One face of the mRNA interferase EndoA from Eubacteriales poses a mixed chemical problem: hydrophobic side chains on its strands lie among charged groups and glycine-containing loops. A binder that covers this surface must compensate for the water it strips from the polar groups.

Target sequence: MEMELKKYDIVIADFGEDEFAGEQAGVRPCVIIQNNTGNKHSCTTIVMALTTKIKKLRQPTHFLLIPGSDNGLRQESMVLGECIRQISKERIIGKIGSVENTDDRSEIKRVYNANFGED

Starting design, a helical minibinder of 90 residues: FMALKEYIEELKREYGLTDPVMLGAFGALYLWENRHAYAEARREAARRGVEELKRELAAALRAQGKTVEEVGLDRAFRVLDRIVQMIINQ

Every structure here, and every gain, loss or tie, is computed rather than measured. Each step mutates the incumbent, the best binder so far. Residues belong to the binder unless assigned to the target.

Problem 1. Leu11 in helix 1 touches target Arg74, while Phe26 in helix 2 touches target Ile12, Arg74 and Ile96. What do Leu11Tyr and Phe26Glu do?

Solution. They bring a large predicted loss. The binder cannot be placed reliably, perhaps because a carboxylate is costly to bury against isoleucines.

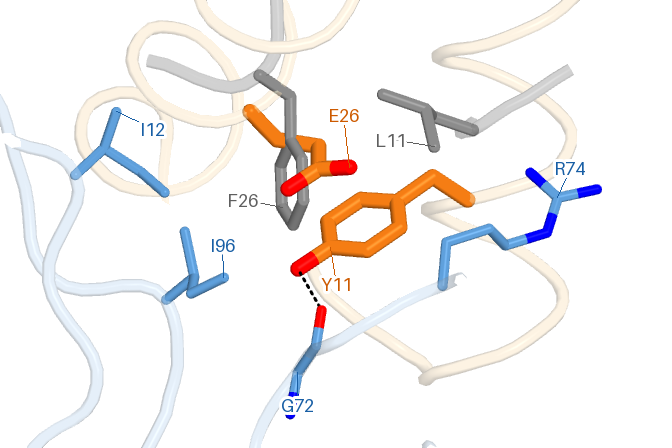
Phe26Glu and Leu11Tyr near target Ile12, Arg74 and Ile96, with old side chains gray, new ones orange and target residues blue. These views use one predicted model apiece and draw its polar contacts as dashes; some don't hold up in repeat predictions, and the text doesn't count them.

Problem 2. Ala25 rests against target Ile12 and Ile93. Arg75 in helix 4 forms a salt bridge with target Glu90, touches target Ile93 and hydrogen-bonds to the target's Ile92 backbone. How do Ala25Glu and Arg75Pro fare?

Solution. The modelled interaction gets much weaker. No dependable arrangement emerges; proline cannot replace arginine's bonds, and glutamate probably suits the hydrophobic patch poorly.

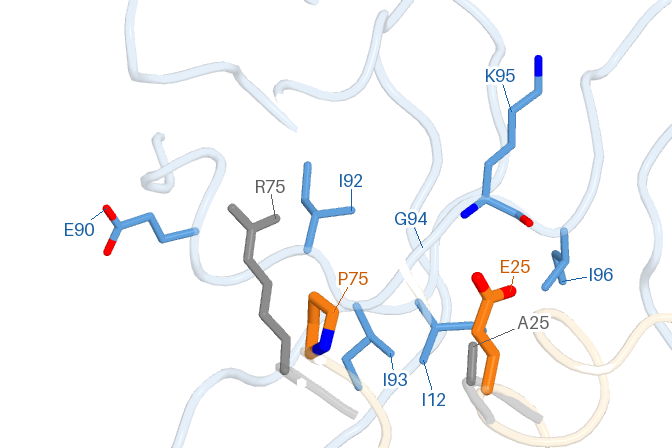
Arg75Pro and Ala25Glu near target Ile12, Glu90 and Ile93.

Problem 3. Phe26 contacts target Ile12, Arg74 and Ile96; Gly27 has no lasting target partner. What follows from Phe26His and Gly27Ala?

Solution. A predicted gain makes this the incumbent. His26 keeps only target Ile96, but Glu10 gains a salt bridge to target Arg74, and Glu33 a hydrogen bond to target Gln75. Ala25 trades target Ile93 for Gly94. Histidine may suit this partly polar border, or alanine may steady helix 2.

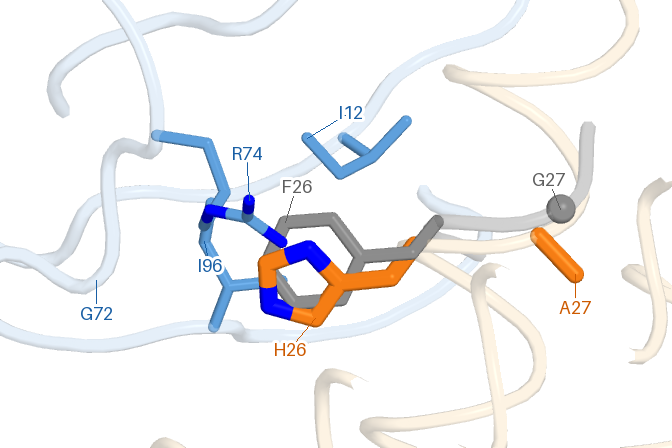
Phe26His and Gly27Ala near target Ile12, Arg74 and Ile96.

Problem 4. Glu10 pairs with target Arg74, and Ala28 grazes target Val27 and Ile93. What about Glu10Gln with Ala28Phe?

Solution. This is expected to be a much weaker binder. Its placement is uncertain, so lost charge and added bulk are only suspects.

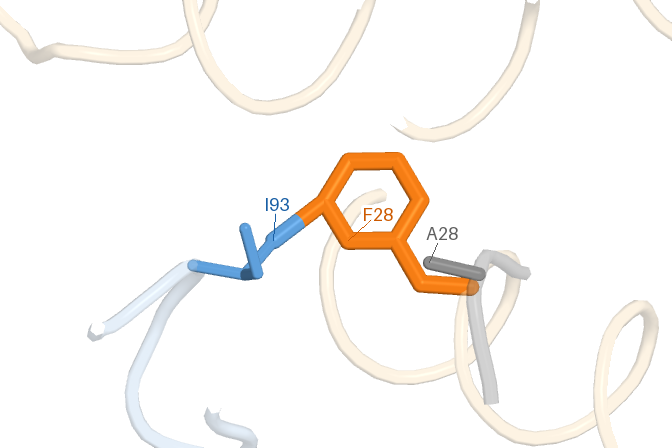
Ala28Phe beside target Ile93.

Problem 5. Glu10 and Leu11 engage target Arg74, while Ala25 meets target Ile12 and Gly94. What happens with Glu10Met, Leu11Phe and Ala25Pro?

Solution. They are predicted to destabilize the complex greatly. Phe11 and Pro25 retain their partners and packing on target Ile93 grows, but the salt bridge disappears. Proline may also distort helix 2.

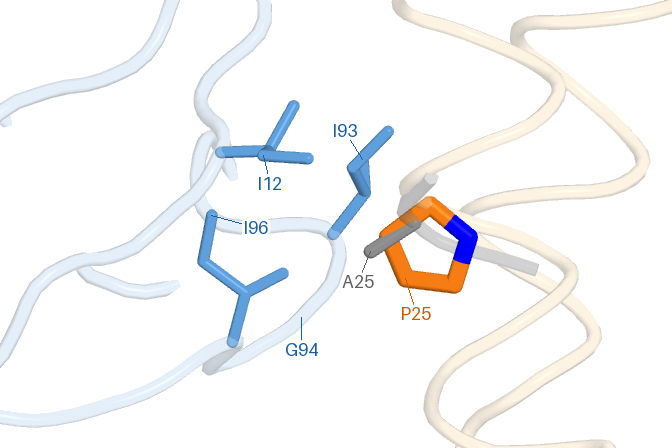
Ala25Pro near target Ile12, Ile93 and Gly94.

Problem 6. Glu33 hydrogen-bonds to target Gln75; loop residue Glu69 makes no persistent target contact. What do Glu33Val and Glu69Asp do?

Solution. Predicted binding is about unchanged, and the incumbent stays. The hydrogen bond goes, and target Arg74 loses binder Tyr7 and Glu10 while gaining binder His26. The lost contacts seem dispensable or compensated here.

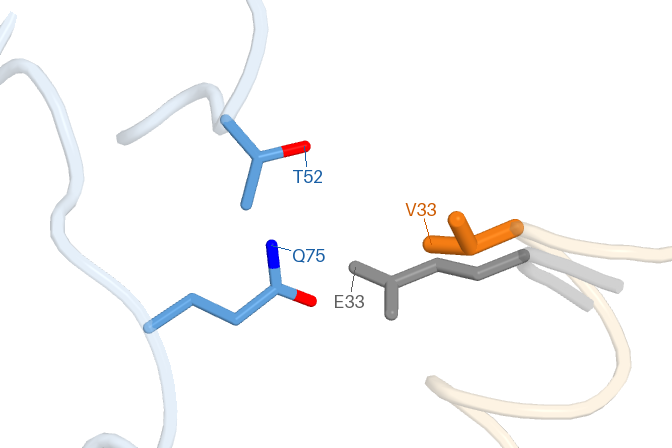
Glu33Val near target Thr52 and Gln75.

Problem 7. Ala25 sits against target Ile12 and Gly94, and His26 against target Ile96. How do Ala25Val and His26Ala fare?

Solution. The modelled interaction gets weaker. Val25 exchanges target Gly94 for Ile93, Ala26 loses contact, and the polar bonds of Glu10 and Glu33 vanish. Branched valine may nudge the helix while alanine leaves a gap.

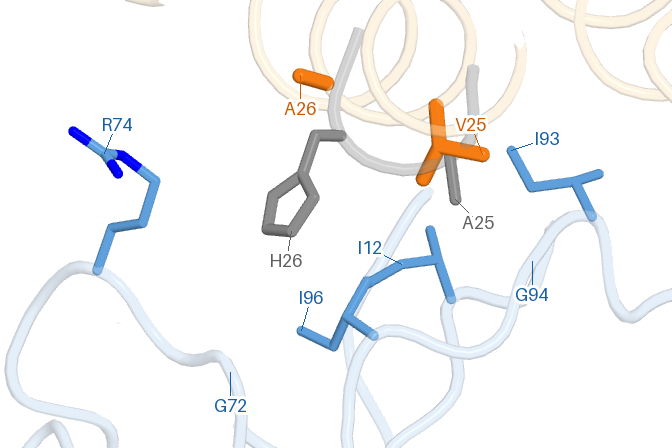
Ala25Val and His26Ala near target Ile12, Ile93 and Ile96.

Problem 8. Tyr15 touches and hydrogen-bonds to target Arg74, Leu29 covers target Ile12, Val27 and Pro29, and Met86 brushes target Glu17. What comes of Tyr15Val, Leu29Phe and Met86Arg?

Solution. The result is a predicted loss. Phe29 adds target Arg28 and Arg86 pairs with target Glu17, but Val15 scarcely reaches target Arg74. Losing the tyrosine may outweigh these additions.

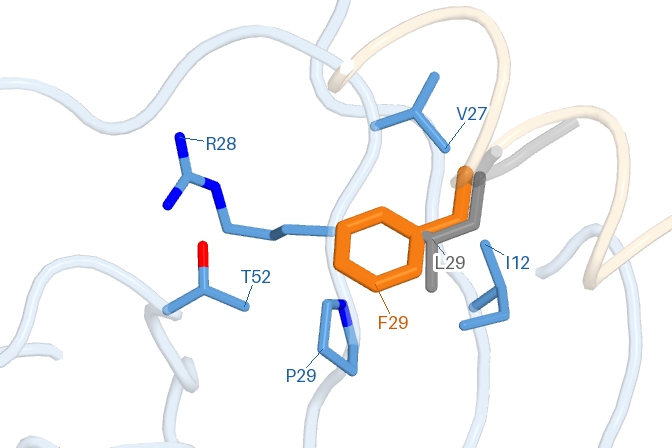
Leu29Phe near target Ile12, Val27, Arg28 and Pro29.

Problem 9. Leu11 touches target Arg74; Met22 and His26 share target Ile96. What do Leu11Ile, Met22Leu and His26Val do?

Solution. A much weaker binder is expected. Ile11 and Leu22 keep their partners, but Val26 only skims the surface, and Tyr7 and Glu10 release target Arg74. Side chains branching close to the backbone may fit these helices poorly.

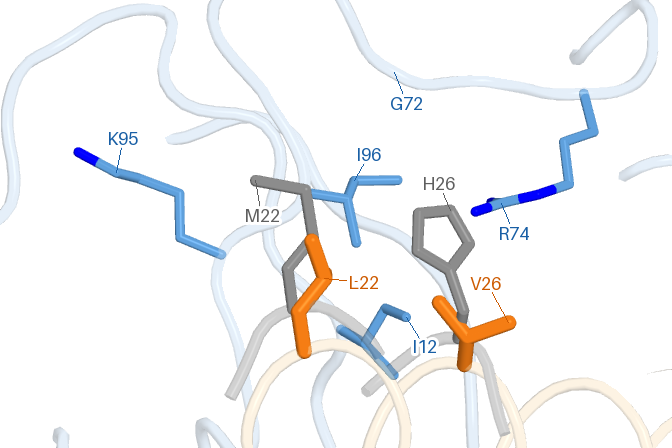
His26Val and Met22Leu near target Ile12 and Ile96.

Problem 10. Leu11 meets target Arg74, Glu70 grazes target Met1, and Arg82 forms a salt bridge with target Asp14. What about Leu11Asp, Glu70Thr and Arg82Tyr?

Solution. The predicted loss is large. Asp11 pairs with target Arg74, Tyr82 hydrogen-bonds to target Glu17, and Thr70 remains marginal. The new bonds apparently cannot replace leucine's packing and the original bridge.

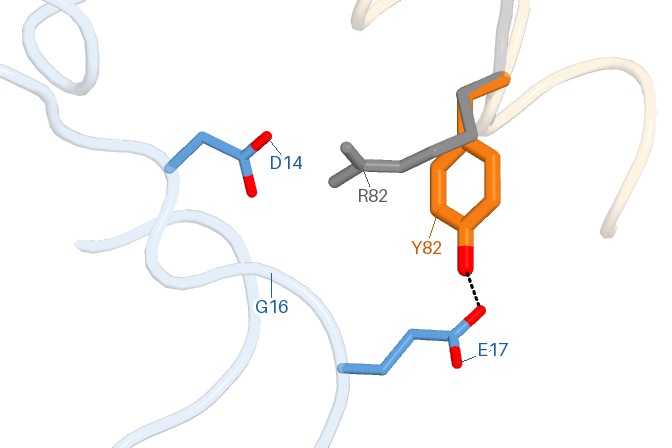
Arg82Tyr near target Asp14 and Glu17.

Problem 11. Leu11 contacts target Arg74. Ala28 lightly touches target Val27 and Ile93, and Ile83 just reaches that valine. How do Leu11Met, Ala28Phe and Ile83Val fare?

Solution. They are predicted to destabilize the complex. Phe28 lies against target Ile12, Val27 and Ile93, but the binder shifts: Tyr15 gains loop contacts, Ala25 loses target Ile12, and Leu29 loses target Val27 and Pro29. The new ring may displace its neighbours.

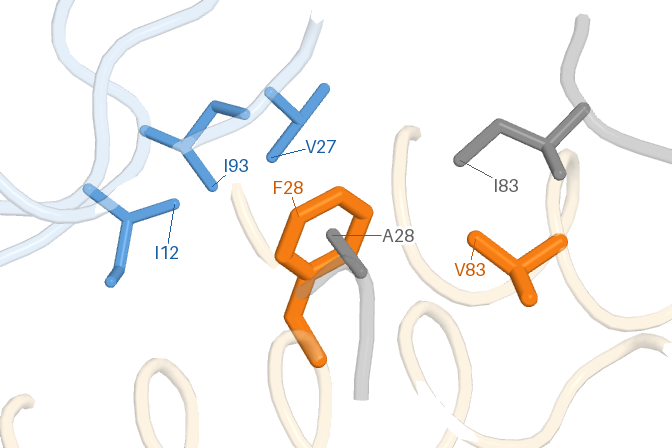
Ala28Phe and Ile83Val near target Ile12, Val27 and Ile93.

Problem 12. Tyr15 engages target Arg74; Phe1 and Gly49 have no regular target partners. What follows from Phe1Gly, Tyr15Trp and Gly49Ser?

Solution. The modelled interaction gets stronger, and all three mutations enter the incumbent. Trp15 gives up tyrosine's hydrogen bond but spreads across target Gly68, Ser69, Gly72 and Arg74, while Glu14 gains a salt bridge to that arginine. A broad ring against the loop is the likeliest cause, though this step does not isolate it.

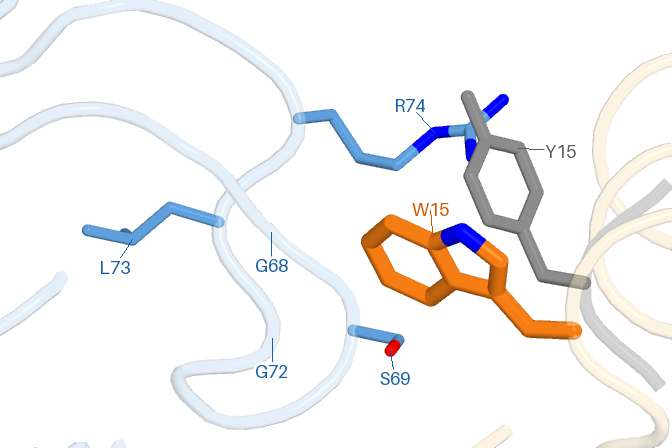
Tyr15Trp near target Gly68, Ser69, Gly72 and Arg74.

Problem 13. Val21 skims target Ile93 and Gly94, and Ala28 skims target Val27 and Ile93. What do Val21Ala and Ala28Gln do?

Solution. They produce a large predicted loss. No trustworthy placement explains it, though glutamine may be too long for this spot.

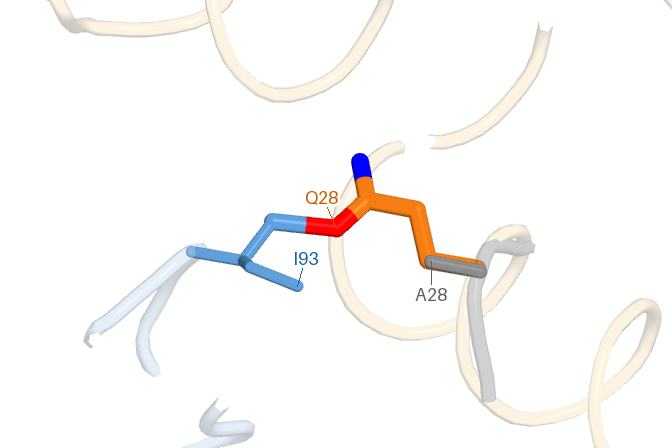
Ala28Gln beside target Ile93.

Problem 14. Leu29 spans target Ile12, Val27 and Pro29; Arg82 pairs with target Asp14. What happens with Leu29Ile and Arg82Ala?

Solution. The design is expected to bind far more weakly. Ile29 misses target Val27 and Ala82 cannot form the salt bridge; either could be responsible.

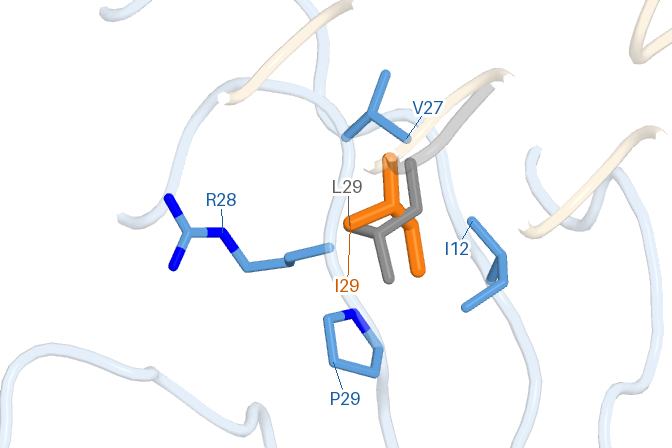
Leu29Ile near target Ile12, Val27 and Pro29.

Problem 15. Glu14 pairs with target Arg74, and Leu29 covers target Ile12, Val27 and Pro29. How do Glu14Asp and Leu29Val fare?

Solution. The modelled interaction weakens sharply. Binder Asp14 makes no bridge, Val29 retains only target Ile12, and Trp15 loses part of the loop. Both replacements preserve chemistry but are shorter, suggesting that reach matters.

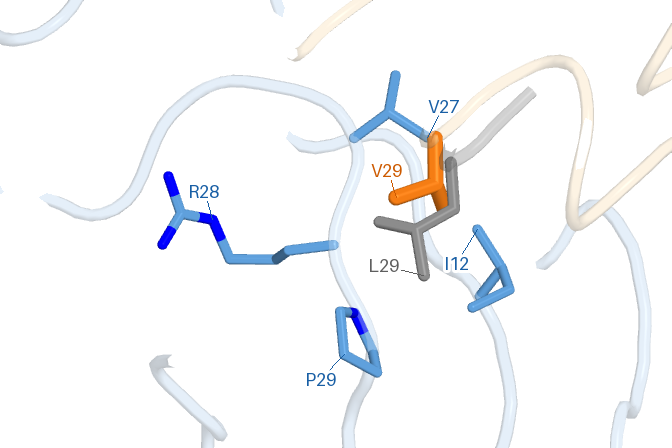
Leu29Val near target Ile12, Val27 and Pro29.

Problem 16. Leu11 touches target Arg74, Ala28 brushes target Val27 and Ile93, and Arg75 bonds to target Glu90 and Ile92. What comes of Leu11Phe, Ala28Glu and Arg75Gly?

Solution. Severe destabilization is predicted. The binding geometry is unresolved, but glycine removes arginine's bonding groups and may loosen helix 4, while glutamate probably faces hydrophobic surface.

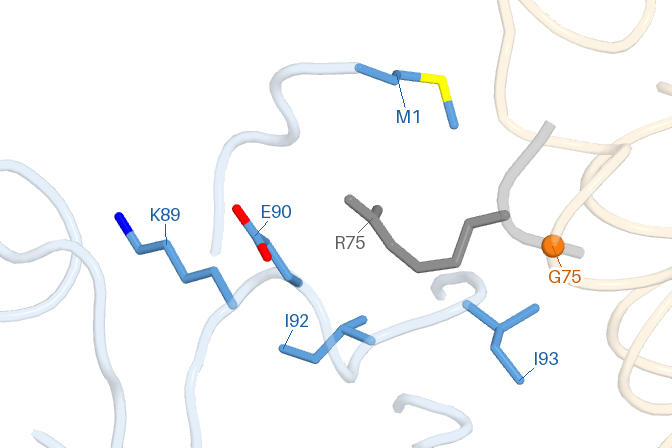
Arg75Gly near target Glu90 and Ile92.

Problem 17. Met22 rests on target Ile96, and Ala25 on target Ile12, Ile93 and Gly94. What about Met22Arg with Ala25Gln?

Solution. A large predicted loss results. The binder finds no convincing position, plausibly because long polar side chains disrupt close hydrophobic packing.

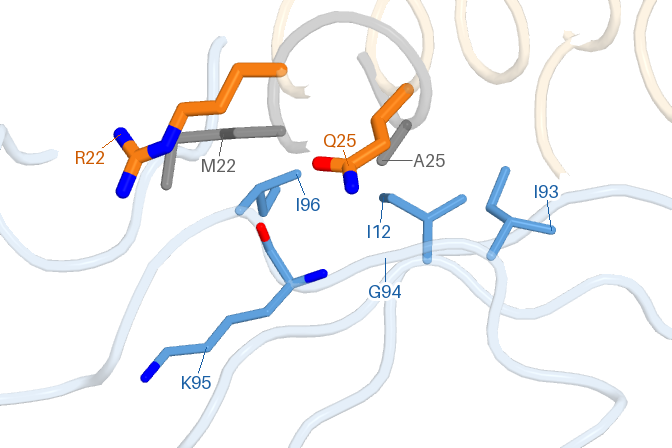
Ala25Gln and Met22Arg near target Ile12, Ile93 and Ile96.

Problem 18. Ala25 contacts target Ile12, Ile93 and Gly94; Ala76 grazes target Ile93. What do Ala25Ile and Ala76Leu do?

Solution. They are expected to make a much weaker binder. Leu76 gains target Ile93 as Ile25 loses it, Trp15 leaves target Gly68 and Ser69, and Leu29 leaves target Pro29. Even hydrophobic bulk may prop the surfaces apart.

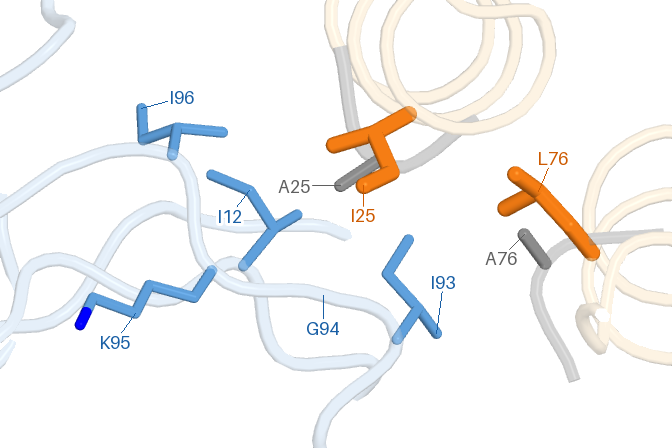
Ala25Ile and Ala76Leu near target Ile12, Ile93 and Gly94.

The best design is the incumbent from step 12, carrying Phe1Gly, Tyr15Trp, Phe26His, Gly27Ala and Gly49Ser for a large predicted gain over the start.

Final sequence: GMALKEYIEELKREWGLTDPVMLGAHAALYLWENRHAYAEARREAARRSVEELKRELAAALRAQGKTVEEVGLDRAFRVLDRIVQMIINQ

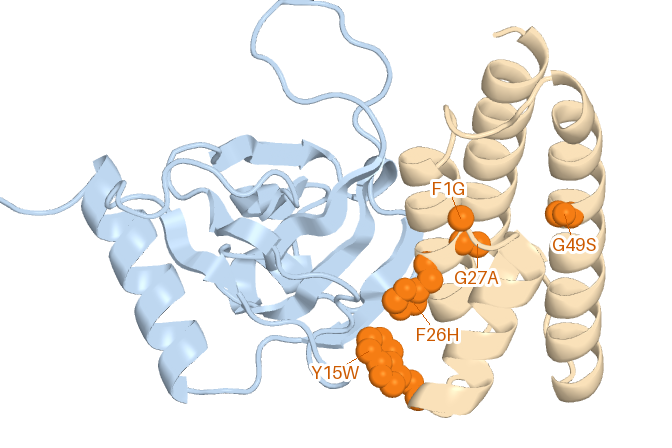
The final complex, with the target pale blue, the binder pale orange and side chains changed from the start as orange spheres.

The predictions favor a close hydrophobic fit between helix 2 and the target's strands: Met22 on target Ile96, small Ala25 on target Ile12, Ile93 and Gly94, Leu29 across target Ile12, Val27 and Pro29, and Trp32 on target Gly26 and Val27. His26 and Ala27 are favored as a pair. On helix 1, they favor a broad aromatic at position 15 against the target's loop, with Leu11, Glu10 and Glu14 surrounding target Arg74. On helix 4, they favor long cations, Arg75 and Arg82, facing target Glu90 and Asp14, with Val79 packed between them.

They disfavor bulk or charge at positions 25 and 28, proline in the contacting helices, isoleucine or valine at position 29, and removal of either arginine. Because every step combines mutations, each of these single-position preferences remains an inference.